# Side-chain swaps in a minibinder for a Naegleria Rho family GTPase

The starting design is a 75-residue minibinder with three helices, set against a Rho family small GTPase from Naegleria.

Target sequence: MPSNETEIKCVVVGDGAVGKTCLVKVYVDNKFPEGYVPTVFENTYLIKEYRGLRVNLGIWDTDRLRPLSYPGANIIVLCLSIVGIKPFDNINYKWLPEVRHHCPNIPYVIAATKSDLREDPQSLKELSNKGLQPVTTEQVKEFSDEIKAFGYQECSSRLNKGVNELFELVMKAVLFPNEGANSKASSSASSADAKKKNCLLM

Starting design: QDYDEYDYNDIEELEEALRAILRELGEEAGYEVEDFDFDEIREEFTEEEYREFLRRLVEDYLRLLRFRRRQRQQQ

In silico complex, binder last:
């Protein structure tokens, strides 16, 4: 029996407005949805190959499952929109406390969504009317370091850019945890138990 | 535990099945899973929506549990 098979449960968190559902649909279908936003209440399952491993990847959406989605998760994707209203505050004060409470011992990555809109005139106008600007790449990196994320990926569902790279980063964070941007002290990594951490159920 | 024996049209049995599945998942991972209070979540749904929500959640967790059982049996 080859032992090159593995399973990953990935939970995607973030407000609906950040394009979370569309990101998942683009990853699955390899195309942007055709003009309606589907009501997504089912989890997504894929088989992917990553660095010689066959990965059974489950992608779960917390908006429909509330806290009941966290048990058994191997990784969290924290979504923010590059053109969002105070997107870092939203992560810091809403999503990250919930994630740290339920999932204190598993990695998380940042998905910085809607990167195609950073220079879009309409998006810039809407933000400027509120005294805001799009998030820069440097700000995403600084935030990733601040919250000790495994890494970050800017992506655009509309252009289908960075979406595959995001989920490769997800698989990397689970399967190769010492390759993260914030993995300075890999020698201080715990025993093999650290690789199979679970989330708590409140 | 034989999860085929639950009545998947009965909300209380769906909740019980989910508790049992999550408990088994925790035991397989070496962690104790605390009981969950469904009342707060239930209030956000109609009865039919809640039943369907629970059915889908049970099915998703059974998929996860069966995969992890198979991995452990191969060791």
């Amino acid at each position: 029996m080859p032992s090159n098979e593995t399973e990953i449960k990935c939970v995607v968190v973030g407000d609906g407005a950040v394009g979370k559902t569309c990101l998942v649909k683009v990853y699955v279908d390899n195309k942007f949805p055709e003009g309606y936003v589907p009501t997504v209440f089912e989890n997504t399952y894929l088989i992917k190959e990553y660095r010689g491993l066959r990965v059974n990847l489950g992608i779960w959406d917390t908006d429909r499952l509330r806290p009941l989605s966290y048990p058994g998760a191997n990784i969290i994707v924290l979504c923010l929109s590059i053109v969002g209203i105070k997107p870092f505050d939203n992560i810091n004060y809403k999503w990250l406390p919930e994630v740290r409470h339920h999932c204190p011992n598993i990695p998380y990555v940042i998905a910085a969504t809607k990167s195609d809109l950073r220079e879009d005139p309409q998006s810039l106008k809407e933000l400027s009317n509120k005294g805001l600007q799009p998030v820069t790449t440097e700000q995403v990196k600084e935030f990733s370091d601040e919250i000790k994320a495994f890494g970050y990926q800017e992506c655009s569902s509309r252009l289908n850019k960075g979406v595959n790279e995001l989920f490769e980063l997800v698989m990397k964070a689970v399967l190769f945890p010492n390759e993260g941007a914030n993995s300075k002290a890999s020698s201080s990594a715990s025993s093999a138990d650290a690789k199979k951490k679970n989330c708590l159920l409140m | 535990q034989d999860y085929d024996e639950y009545d998947y049209n009965d909300i209380e049995e769906l909740e019980e099945a989910l508790r049992a599945i999550l408990r088994e998942l925790g035991e397989e991972a070496g962690y104790e899973v605390e009981d969950f209070d469904f009342d707060e979540i239930r209030e956000e749904f109609t009865e039919e929506e809640y039943r369907e929500f629970l059915r889908r959640l049970v099915e998703d967790y059974l998929r996860l549990l069966r995969f992890r059982r198979r991995q452990r049996q191969q060791q």

All structures and effects here are predicted, with no input from measured binding.

The binder's Phe36, Phe38, Ile41, Phe53 and Leu57 gather around Leu65 and Leu68 in a target loop. Its third helix also crosses the target's strands, with Asp60, Tyr61 and Arg68 supplying hydrogen bonds. Each mutant is compared with the parent sequence, the best design up to that point.

## 1. R56A/D60M/R68N

Binder Arg56 rests on target Phe41, Asp60 hydrogen-bonds to target Asn43 and Tyr45, and Arg68 forms a salt bridge with target Glu7. Against the parent sequence, these swaps confer greatly diminished predicted binding. No reliable pose emerges. Losing polar anchors is a plausible cause, though the swaps cannot be separated.

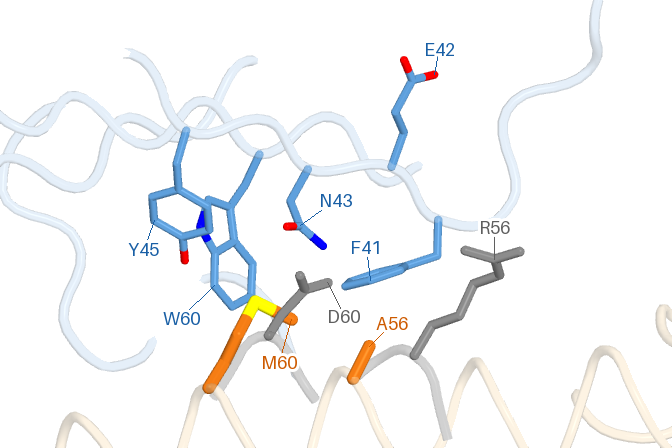
D60M and R56A near target Phe41, Asn43, Tyr45 and Trp60, with old side chains gray, new ones orange and target residues blue. Each close-up shows one of several predicted models, with close polar atoms joined by dashes; the discussion ignores those that don't recur across predictions.

## 2. Q1M/E27R/E59R

None of these binder residues keeps a steady contact with the target. The mutant is predicted to end up binding about as well as before, and the parent sequence stays. The new side chains also stay clear, which probably explains why even charge reversals are tolerated.

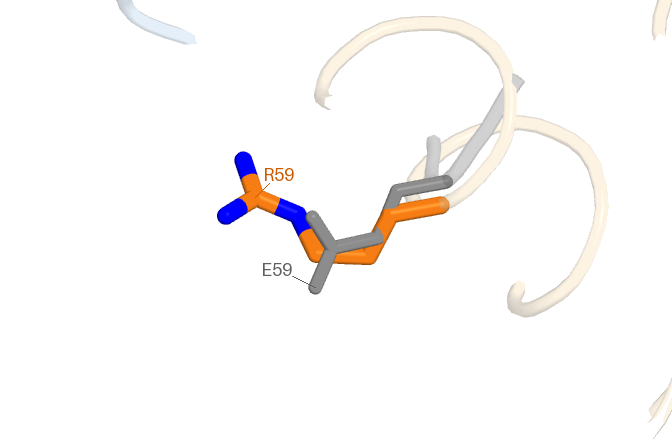
E59R, with no target residue near enough to draw.

## 3. L18F/D60S/R68M

Binder Leu18 grazes target Leu68, Asp60 bonds to target Asn43 and Tyr45, and Arg68 links target Glu7, Gly72 and Asn74. The variant loses much of its predicted affinity and is dropped. The pose shifts, and Ser60 keeps the Asn43 bond but loses Tyr45. Neither Phe18 nor Met68 holds a contact. Methionine lacks arginine's charge and hydrogen-bond donors, a likely part of the cost.

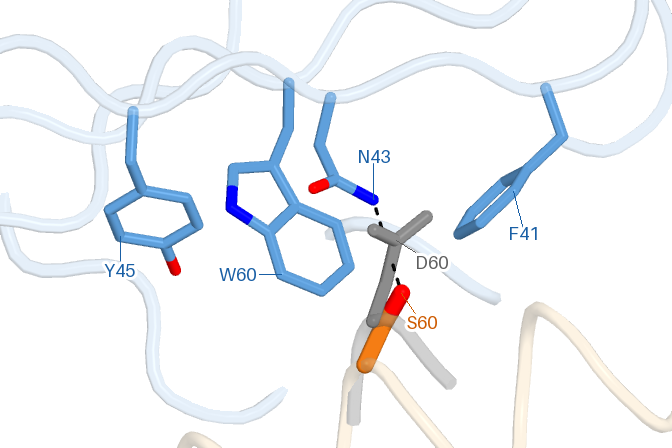
D60S beside target Asn43, Tyr45 and Trp60.

## 4. F36L/Y61W

Binder Phe36 lies against target Leu68. Tyr61 sits against target Trp60 and Pro71, hydrogen-bonding to Lys9 and the loop backbone. According to the prediction, the swaps make the binder far worse at holding the target, so neither is kept. The model finds no convincing placement. Tryptophan's bulk and lack of a hydroxyl may be responsible, as may the smaller Leu36.

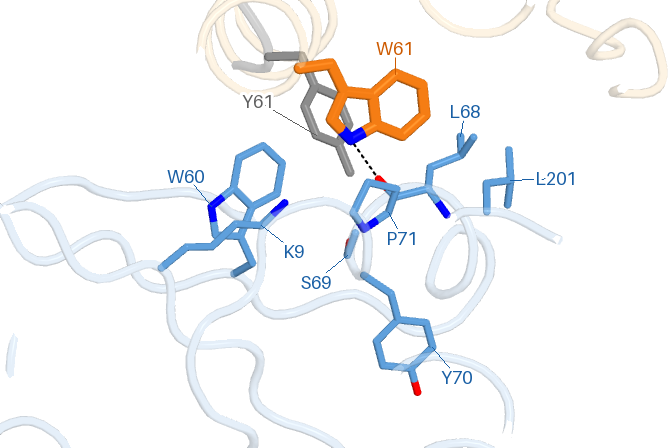
Y61W near target Lys9, Trp60, Leu68 and Pro71.

## 5. D35V/F53W/R70K

Binder Asp35 brushes target Met202, Phe53 touches target Leu65, and Arg70 has no lasting partner. In silico, affinity is on par with the parent sequence, which is retained. Val35 and Lys70 change little, while Trp53 reaches target Phe41 and Leu68 as well as Leu65. There seems to be room for a larger ring, but the added contact brings no evident gain.

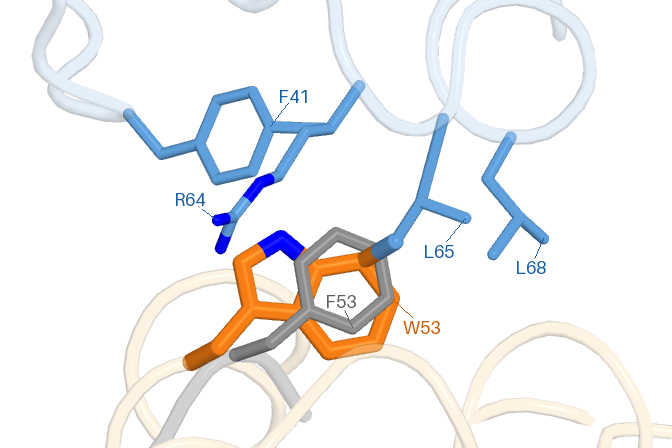
F53W among target Phe41, Arg64, Leu65 and Leu68.

## 6. Y31H/F53I/Y61W

Binder Tyr31 skims target Lys196 and Asn198, Phe53 meets target Leu65, and Tyr61 bonds to target Lys9 and the loop backbone. With these swaps applied, binding is presumably much reduced, and the mutant is set aside. His31 remains peripheral and Ile53 still touches Leu65. Trp61 packs against the target without tyrosine's hydrogen bonds, and binder Arg68 loses its links to target Glu7 and Asn74. Packing alone appears insufficient at position 61.

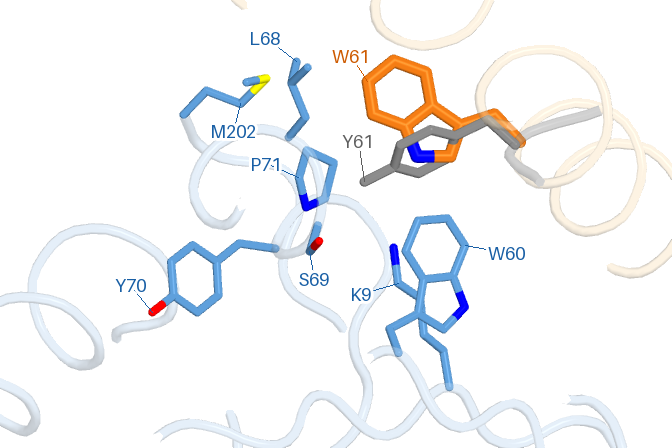
Y61W beside target Lys9, Trp60, Leu68 and Pro71.

## 7. F45Y/R56K/L64I

Binder Phe45 grazes target Arg64, while Arg56 and Leu64 lie against target Phe41 and Glu7, respectively. Judged against the parent sequence, the swaps probably confer diminished predicted binding, and they are not adopted. Tyr45 and Lys56 keep the old contacts. Ile64 moves to target Lys9 and Trp60, and binder Asp60 loses its bond to target Tyr45. These small rearrangements offer no clear explanation.

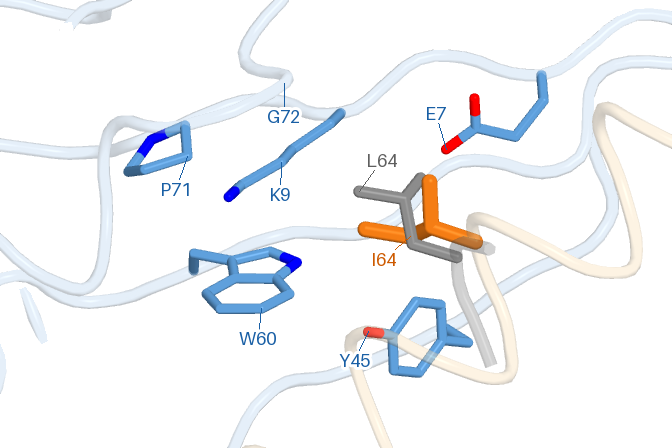
L64I near target Glu7, Lys9 and Trp60.

## 8. E44K/Y61K

Binder Glu44 has no steady target partner, whereas Tyr61 engages target Lys9, Trp60 and Pro71. The binder is expected to end up binding far worse, so the parent sequence stands. No dependable pose is found. Lysine at 61 removes the ring and hydroxyl and could put a positive charge beside Lys9, making it the likelier cause.

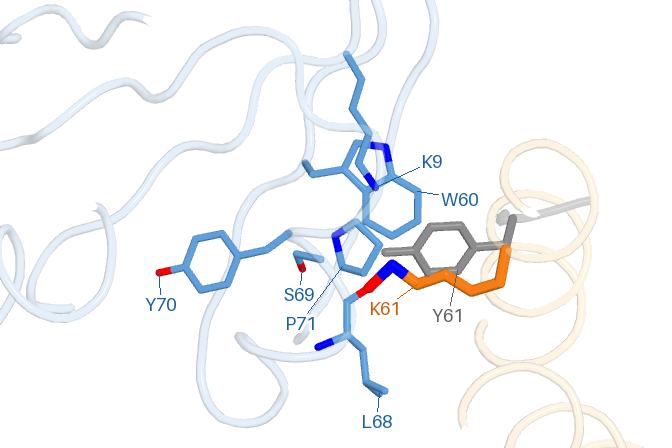
Y61K near target Lys9, Trp60 and Pro71.

## 9. L18M/R56V/R70E

Binder Leu18 lightly touches target Leu68, Arg56 rests on target Phe41, and Arg70 is free of steady contacts. The variant gains predicted affinity and becomes the parent sequence.

Met18 still only grazes Leu68, and neither Val56 nor Glu70 engages the target. The new contacts arise elsewhere: binder Leu25 meets target Pro71, and binder Phe45 and Tyr50 close on target Leu65. Better seating around the loop may explain the gain, though no single swap can be credited. Arg56's contact appears dispensable.

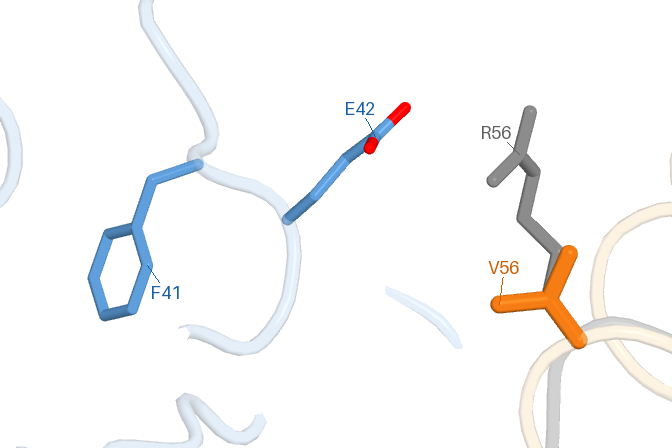
R56V near target Phe41 and Glu42.

## 10. F38I/L57V

Binder Phe38 covers target Leu68, and Leu57 touches target Trp60, Leu65 and Leu68. The prediction makes this mutant far worse at holding the target, and it is discarded. It adopts a different pose, with Ile38 out of contact and Val57 reaching only Leu68. Shrinking both side chains probably leaves the hydrophobic center underfilled.

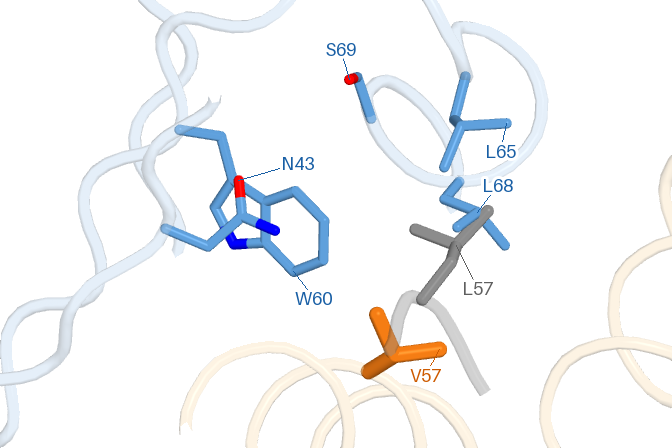
L57V near target Trp60, Leu65 and Leu68.

## 11. F36L/Y61M

Binder Phe36 now spans target Leu68 and Leu201, and Tyr61 retains its bonds to target Lys9 and the loop backbone. In silico, affinity declines sharply relative to the parent sequence, which stays. The complex has no trustworthy pose. Methionine cannot reproduce the hydroxyl's bonds, although F36L again confounds the reading.

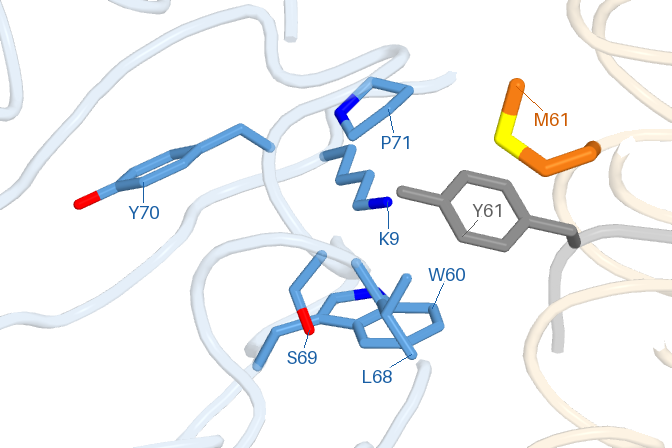
Y61M near target Lys9, Trp60, Leu68 and Pro71.

## 12. F36E/F53I

Binder Phe36 contacts target Leu68 and Leu201, while Phe53 lies along target Arg64 and Leu65. With both swaps applied, binding is presumably much weaker, and neither carries forward. The pose shifts and Glu36 finds no partner. Ile53 touches target Val40 and Leu65, but binder Tyr50 lets go of Leu65. A carboxylate is a poor match for leucines, and the smaller Ile53 may add to the loss.

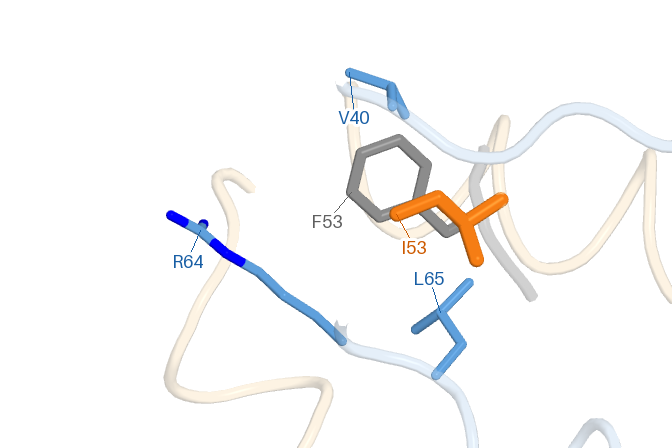
F53I near target Val40, Arg64 and Leu65.

## 13. F45G/E70D

Binder Phe45 leans on target Leu65, and Glu70 makes no steady contact. Compared with the parent sequence, the swaps confer greatly diminished predicted binding and are rejected. Gly45 only brushes target Arg64, and Asp70 stays unengaged. Glycine likely uncovers Leu65 and loosens the binder's loop, while aspartate may weaken the helix.

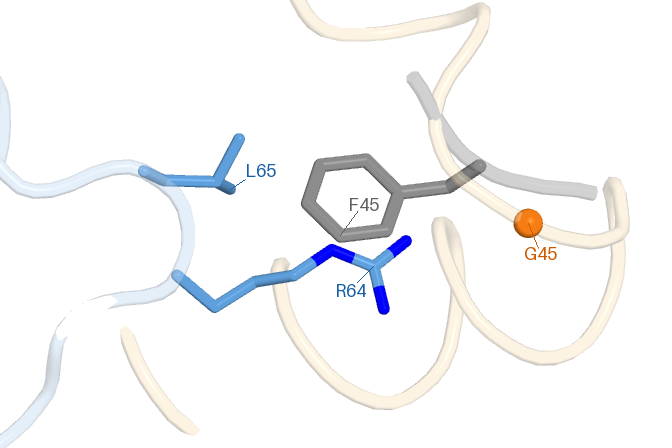
F45G beside target Arg64 and Leu65.

## 14. E28L/D60R

Binder Glu28 lacks a target partner, while Asp60 bonds to target Asn43 and Tyr45 and touches Trp60. The mutant is predicted to end up binding far worse and is not kept. Leu28 stays clear. Arg60 keeps the Asn43 bond and reaches target Phe41, and binder Glu44 gains a salt bridge to target Arg64. However, binder Leu25, Tyr50 and Phe53 lose contacts along the target loop. The long arginine may unseat the binder, outweighing those additions.

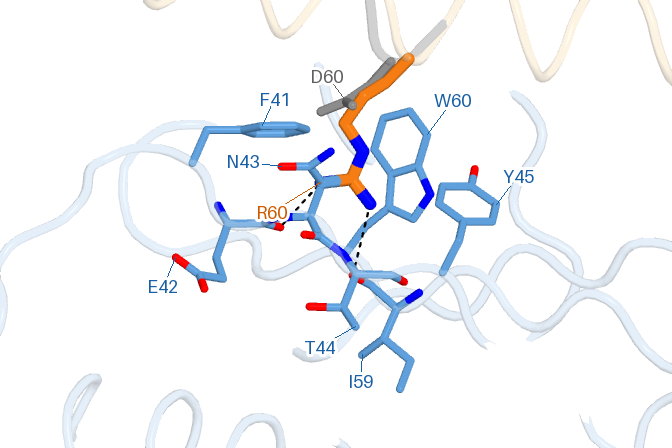
D60R among target Phe41, Asn43, Tyr45 and Trp60.

## 15. F36Y/F67I

Binder Phe36 sits against target Leu68 and Leu201, and Phe67 against target Glu7 and Asn56. This variant gains predicted affinity and replaces the parent sequence.

Tyr36 preserves the ring and both contacts. Ile67 keeps Glu7 and trades Asn56 for target Tyr45. Binder Leu64 now touches target Trp60, and binder Gln71 meets target Thr6 and bonds to the Glu7 backbone, although Asp60 loses its Tyr45 bond. The smaller Ile67 may let the helix settle against the strands, but its effect is not isolated from that of Tyr36.

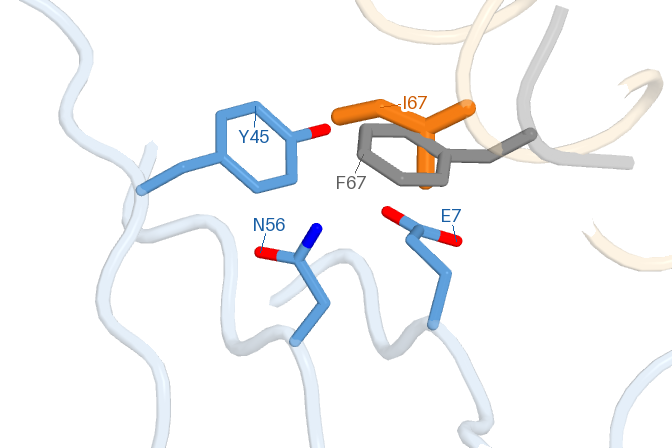
F67I near target Glu7, Tyr45 and Asn56.

## What the target wants

The best design overall is mutant 15, carrying L18M/F36Y/R56V/F67I/R70E. Its interface is modelled with confidence, and its predicted binding is far better than that of the starting design.

Final design: QDYDEYDYNDIEELEEAMRAILRELGEEAGYEVEDYDFDEIREEFTEEEYREFLRVLVEDYLRLLRIRREQRQQQ

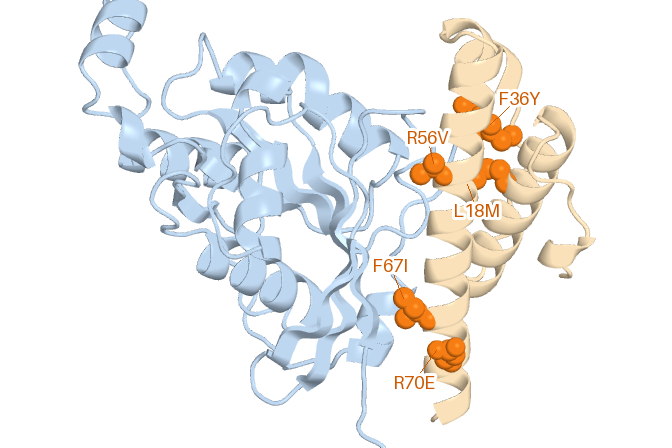
The final complex, with the target pale blue, the binder pale orange and side chains that differ from the start as orange spheres.

The predictions favor full hydrophobic coverage of target Leu65 and Leu68. On the binder, that means aromatic rings at 36, 38, 45 and 53, with leucine at 57. Tyrosine fits at 36, and tryptophan is tolerated at 53. Binder Leu22 and Leu25 extend the coverage to target Pro71.

Along the third helix, they favor Tyr61, whose ring packs on target Trp60 and Pro71 while its hydroxyl can bond to Lys9 and the loop backbone. They also favor the short Asp60 facing target Asn43, and Arg68 paired with target Glu7. Leu64 and Ile67 provide compact packing against the strands. Positions 27 and 59 appear free to vary, and position 56 need not touch the target.

The swaps to avoid are those that shrink or charge the hydrophobic cluster, or replace Asp60, Tyr61 or Arg68. Every mutant making such a change is predicted to bind far worse, although each carries more than one swap.